The target was a YbjN domain-containing protein from Acidimicrobiales, and the sequence used may represent a single domain of it.

Target sequence: MGDNENDAIDLEHSNGWLAFEMLGTLLEEEEFHPEQLSGTTAYRFGVSGTNGQFRVVAHCNVELEQLYVYVLTDVRVPEPRRGAVAELIARANYGMRIGNFELDMRDGEVRYKSSLDFEHNELTPSLVHNAMMPALATMDRYFAVVMSVAFGSVSPADAITVLEPAPQVPADEFAAEEFPAEEFDDEGFDDDELLDDEFPEFELGEADVSDDASTDTAEDDHPAED

The binding site combined a largely nonpolar helical surface with neighbouring loops that offered charged side chains and exposed backbone. The starting design was an 82-residue minibinder.

Starting sequence: MEDIESLRDAVEVFREFFPRYGPLFEELIDALEDGEDEFEDELERLAEEHGLSPEERREFKQEARNLRAFATVFRRRLRRRR

On the target, F143, A144, M147, S148 and F151 formed the helical part of the site, while N51, D74, V75, R76, P78 and G152 lay in loops. The binder met this surface mainly through its fourth helix, using Q62, R65, N66, F70, V73 and F74. Its first helix supplied F14 and F17, and the adjoining loop F18. All structures were models, and all effects on binding were predicted from them rather than measured. Each round applied edits to the binder and compared the result with the current lead, initially the starting design.

In round 1, V13F+A69Y+F70Y was predicted to be strongly deleterious. Binder V13 had only grazed target F151, and A69 had grazed target V75 and M147, whereas F70 had rested against M147 and F151. The variant could not be placed with confidence. Two bulky rings may have crowded the interface, or the new hydroxyl at position 70 may have suited its nonpolar surroundings poorly.

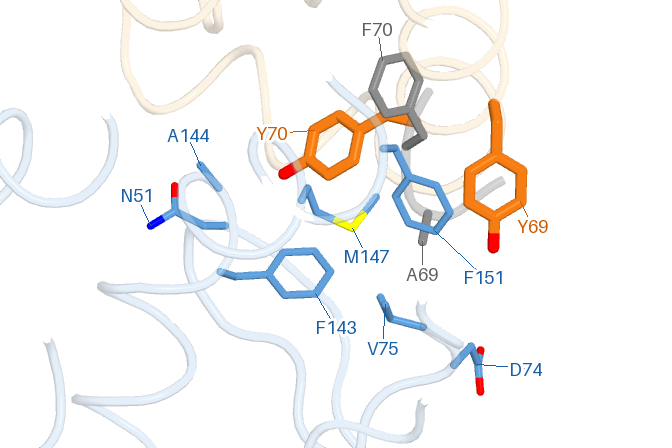
F70Y and A69Y near target V75, F143, M147 and F151, with old side chains in gray, new ones in orange and target residues in blue. Only one of the repeated predictions is pictured each time, with dashes for its possible hydrogen bonds; the text goes by what most predictions agree on, which may be fewer bonds.

Round 2 introduced R15K+F17L, which was predicted to be beneficial and became the current lead. Both edits lay in the first helix. Position 15 made no lasting contact before or after, while L17 packed against target F151 as the phenylalanine had. The binder shifted, bringing its A69 against target F143. The smaller leucine may have permitted a closer fit, although the edits were not separated.

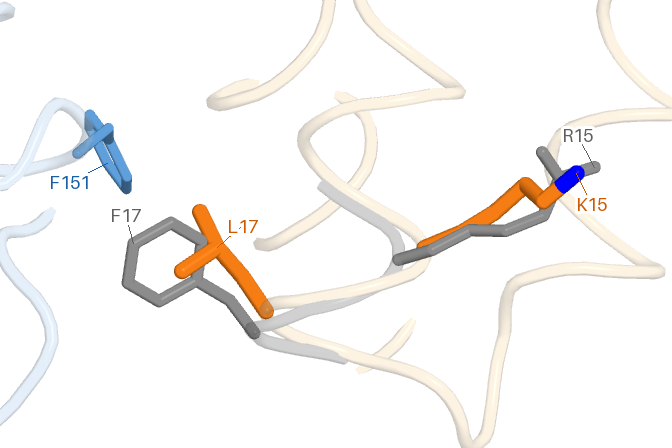
F17L and R15K with target F151, the old binder overlaid on the new pose.

A further benefit was predicted for D37A+K61R+R65I in round 3, and these edits were also carried forward. Neither loop position 37 nor helical position 61 engaged the target consistently in either design. The pose moved again, and I65 took over the arginine's packing against target D74. A positive charge was apparently unnecessary beside this aspartate, but the contacts did not explain the improvement.

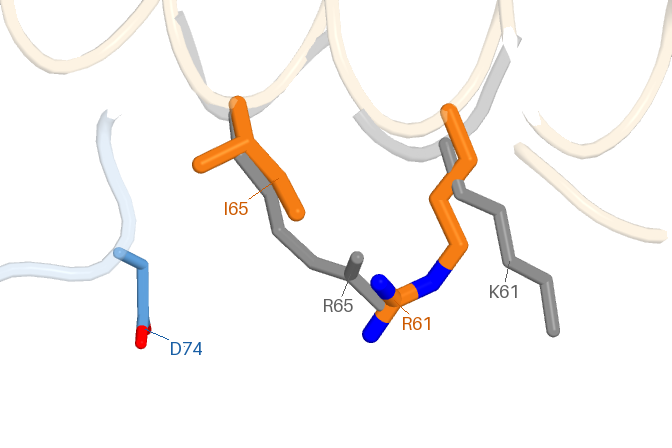
R65I and K61R with target D74.

The edits of round 4, D3K+R77E+R79E, were predicted to be neutral and were not retained. Binder positions 3 and 79 remained free of the target, and E77 gave up the arginine's faint contact with target A144 and S148. In the shifted pose, binder F70 reached target G152 while A69 left F143. Charge reversals were probably tolerated because these positions contributed little to the interface.

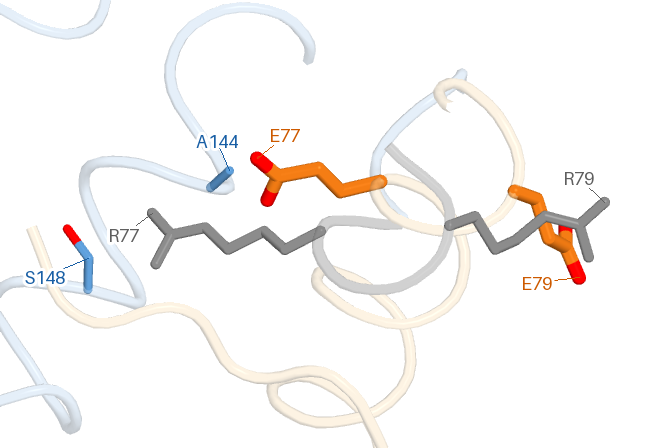
R77E and R79E with target A144 and S148.

In round 5, A69F+R77L was predicted to be deleterious, leaving the current lead in place. Binder F69 packed against target D74 and V75 as well as F143, and L77 settled onto target A144. The added contact thus brought no advantage. Since the binder also moved, the larger ring may have disturbed the seating of the fourth helix.

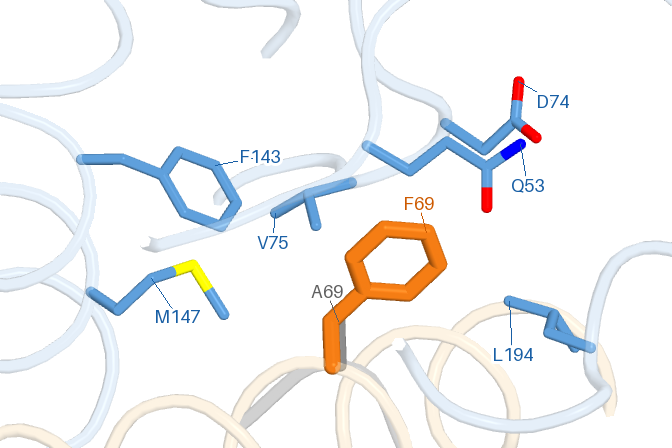
A69F with target D74, V75, F143 and M147, the old binder overlaid on the new pose.

Round 6 tested N66F+R77M, with a strongly deleterious predicted effect. No reliable pose emerged. Binder N66 had hydrogen-bonded to the backbone of target R76 while packing against F151, and a phenylalanine side chain cannot form that bond. This was a more plausible cause than the edit at position 77, which lay at the margin of the site.

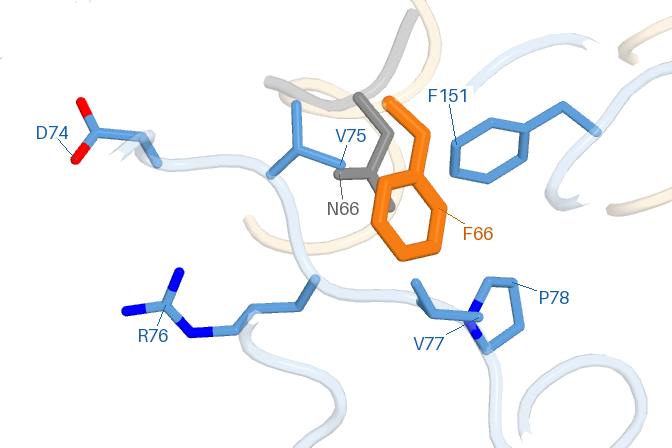
N66F with target V75, R76, P78 and F151, the variant overlaid on the earlier pose.

I65S+V73Y, in round 7, was likewise predicted to be highly deleterious. Binder I65 had leaned on target D74, and V73 had nestled against target F143, A144 and M147. The variant's position was uncertain, so its contacts could not be read. Serine offered less packing surface, and tyrosine may have been too large for the space that valine filled.

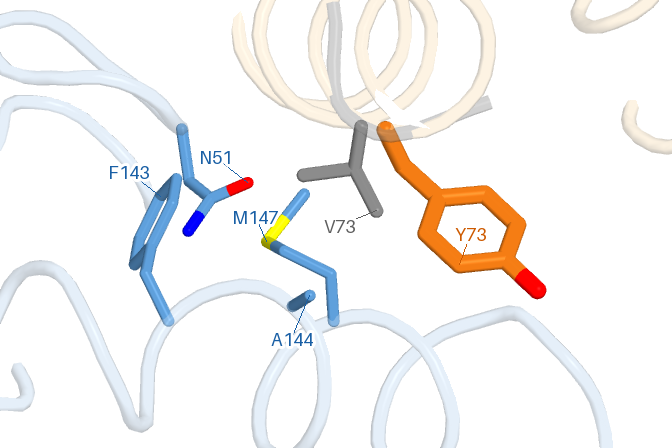
V73Y with target F143, A144 and M147, the variant overlaid on the earlier pose.

For round 8, the prediction for F18L+A69G+V73L was deleterious. Binder L18 lost the phenylalanine's contacts with target P78 and F151, and G69 only skimmed the surface. L73 kept target A144 but exchanged F143 and M147 for S148. As the pose changed, binder T72 met target F143 and F70 met G152, evidently without compensating. Glycine may also have destabilised the fourth helix.

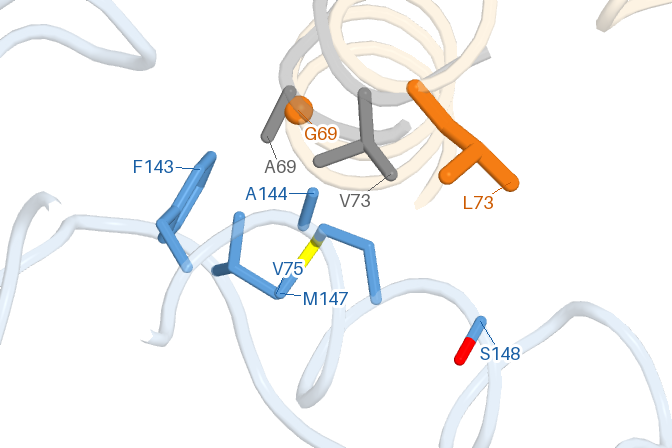
V73L and A69G with target V75, F143, A144, M147 and S148, the old binder overlaid on the new pose.

Round 9 combined F70E+R76P and was predicted to be severely deleterious. The binder had no well-defined placement. Glutamate put a charge where F70 had covered the nonpolar target residues M147 and F151. Proline removed the packing of binder R76 against target T50 and N51, and could also have distorted the helix. Either edit might have been sufficient.

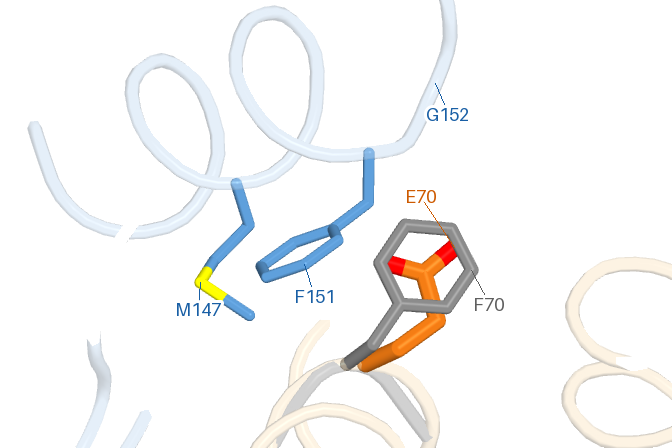
F70E with target M147, F151 and G152, the variant overlaid on the earlier pose.

In round 10, V13A+Q62E was predicted to be markedly deleterious. Again the pose was unresolved. Binder V13 had made only glancing contact with target F151, but Q62 had hydrogen-bonded to the backbone of target D74 and packed against R76. Glutamate has a similar shape but lacks the amide hydrogen-bond donor, and its charge may have been unwelcome near D74.

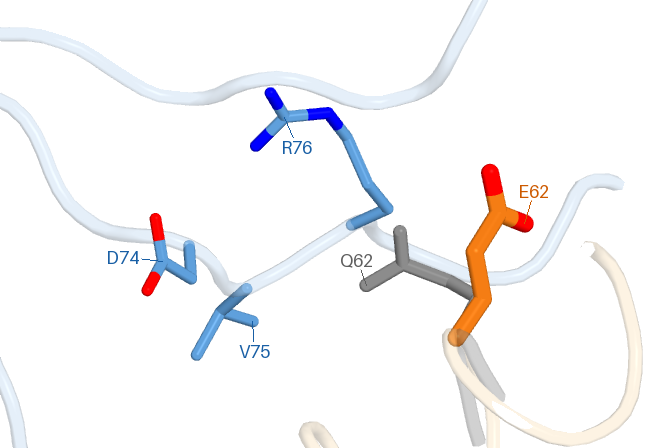
Q62E with target D74, V75 and R76.

F18A+R76K followed in round 11 and was predicted to be neutral, so the current lead stood. Binder A18 no longer reached target P78 or F151, and the shifted pose separated A69 from target F143. Binder K76 formed a hydrogen bond to the backbone of target T50 in place of the arginine's packing. Either this bond offset the losses or the lost contacts mattered little.

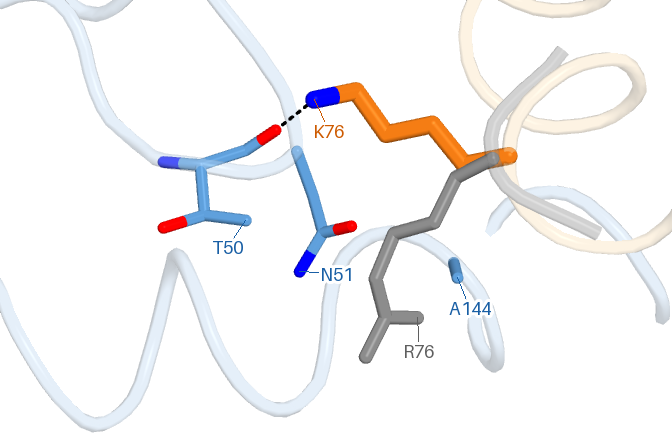
R76K with target T50, N51 and A144.

Round 12 paired F18L+I65Y, for which the prediction was strongly deleterious. Binder L18 again failed to reach the target, while Y65 packed against target D74 as isoleucine had. Because losing the contacts at position 18 had been tolerated in round 11, the bulky tyrosine was a reasonable suspect, though the contacts revealed no specific fault.

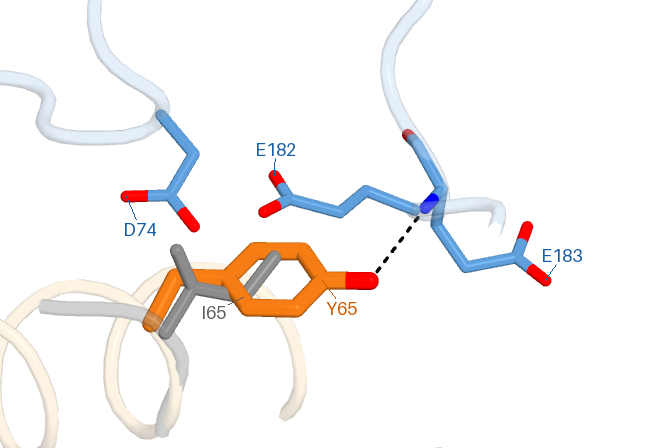
I65Y with target D74, E182 and E183, the old binder overlaid on the new pose.

A large deleterious effect was predicted for L17F+A69Q in round 13. The restored binder F17 merely brushed target F151 and S153, where leucine had packed against F151. Binder Q69 contacted target V75 and F143, placing a polar amide against nonpolar side chains. As in round 5, a larger residue at position 69 added contact within a less favourable design.

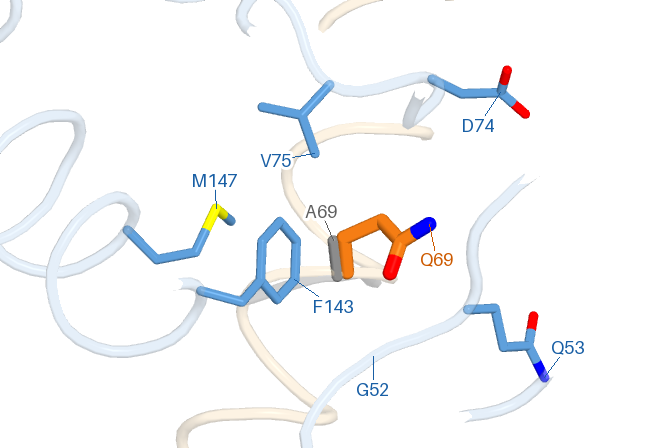
A69Q with target D74, V75, F143 and M147.

In round 14, I65Y+N66L+V73F was predicted to be very deleterious. No dependable pose was obtained. Binder L66, although close to asparagine in size, could not supply its hydrogen bond to the backbone of target R76. The aromatic residues at positions 65 and 73 also replaced compact side chains in contact with the target, so blame could not be assigned.

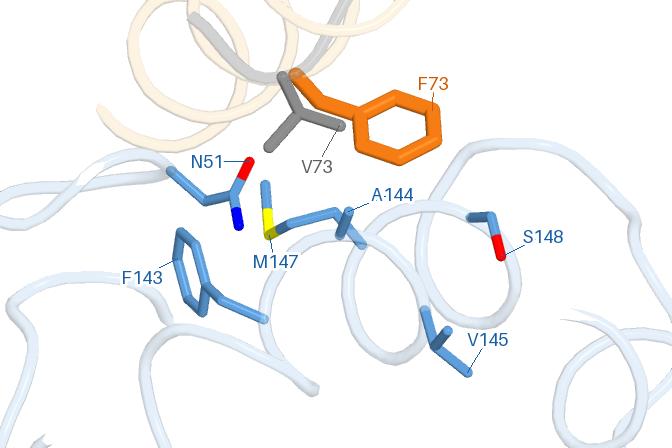
V73F with target F143, A144, M147 and S148, the variant overlaid on the earlier pose.

Round 15 brought E63D+A69S+F70L, predicted to be strongly deleterious. In the shifted pose, binder D63 lost a slight contact with target F151, and S69 left target F143 to graze V75 and M147. L70 still packed against target M147 and F151, but presumably covered them less fully than the aromatic ring had. The serine hydroxyl may also have been poorly accommodated.

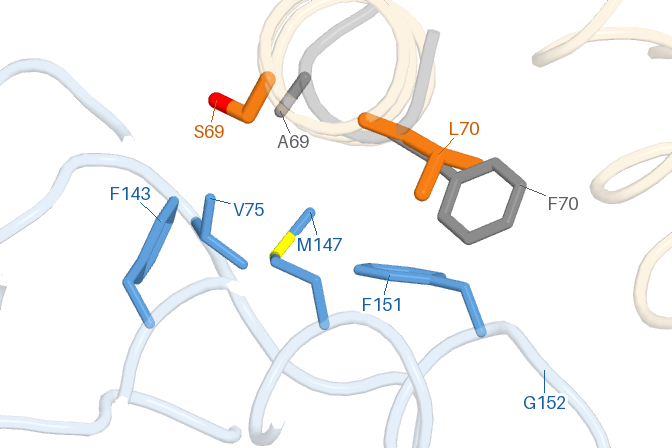
F70L and A69S with target V75, F143, M147 and F151.

In round 16, F18Y+E63A was predicted to be beneficial, and the variant became the current lead. Binder Y18 touched target P78 and F151 only lightly, A63 made no stable contact, and A69 left target F143. Further along the fourth helix, however, binder F74 regained the packing against target M147 and S148 seen in the starting design. The benefit may therefore have been indirect, arising from better seating of this ring.

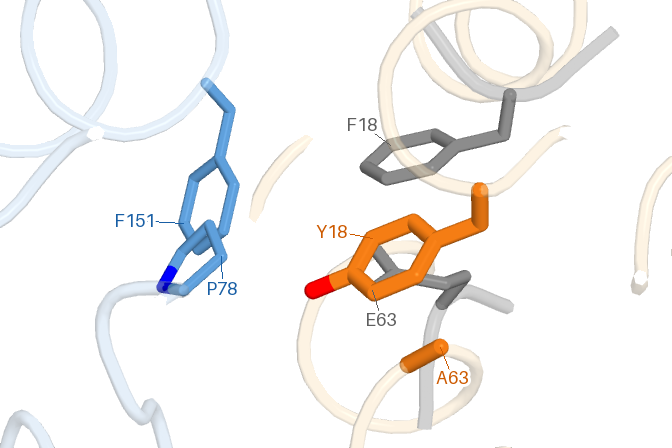
F18Y and E63A with target P78 and F151.

Round 17 examined Q62K+F74T, which was predicted to be highly deleterious and was discarded. Binder K62 lost the hydrogen bond to the backbone of target D74 and brought a positive charge close to target R76. Binder T74 abandoned the phenylalanine's packing against target A144, M147 and S148. The binder shifted so that its N66 bonded to the backbone of target D74 and its V73 met M147, but these gains apparently fell short.

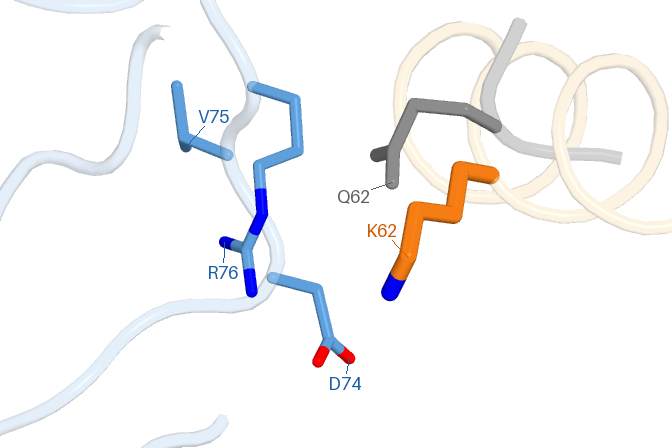
Q62K with target D74, V75 and R76.

The best design overall was that of round 16, carrying R15K+F17L+F18Y+D37A+K61R+E63A+R65I. Its interface was modelled with confidence, and it was predicted to bind far better than the starting design.

Final sequence: MEDIESLRDAVEVFKELYPRYGPLFEELIDALEDGEAEFEDELERLAEEHGLSPEERREFRQAAINLRAFATVFRRRLRRRR

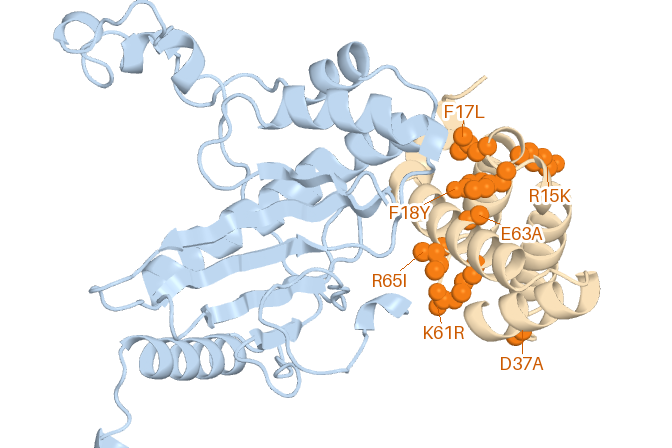
The final complex, with the target in pale blue, the binder in pale orange and side chains that differ from the start as orange spheres.

Because edits were always made in groups, preferences at individual positions remained inferences. The predictions favoured a binder helix that covered the target's nonpolar surface, with F70 against M147 and F151, F74 against A144, M147 and S148, and a compact V73 against F143 and A144. Binder F14 and L17 completed the packing around target F151. At the target loop, they favoured neutral amides, with binder Q62 and N66 hydrogen-bonding to the backbone of D74 and R76, respectively, and I65 packing alongside. Alanine was preferred at binder position 69, while positions 3, 18, 77 and 79 appeared more permissive. The predictions argued against a charge at binder position 62, a nonpolar residue at 66, aromatic bulk at 65, 69 or 73, replacement of the phenylalanines at 70 and 74, and glycine or proline within the binding helix.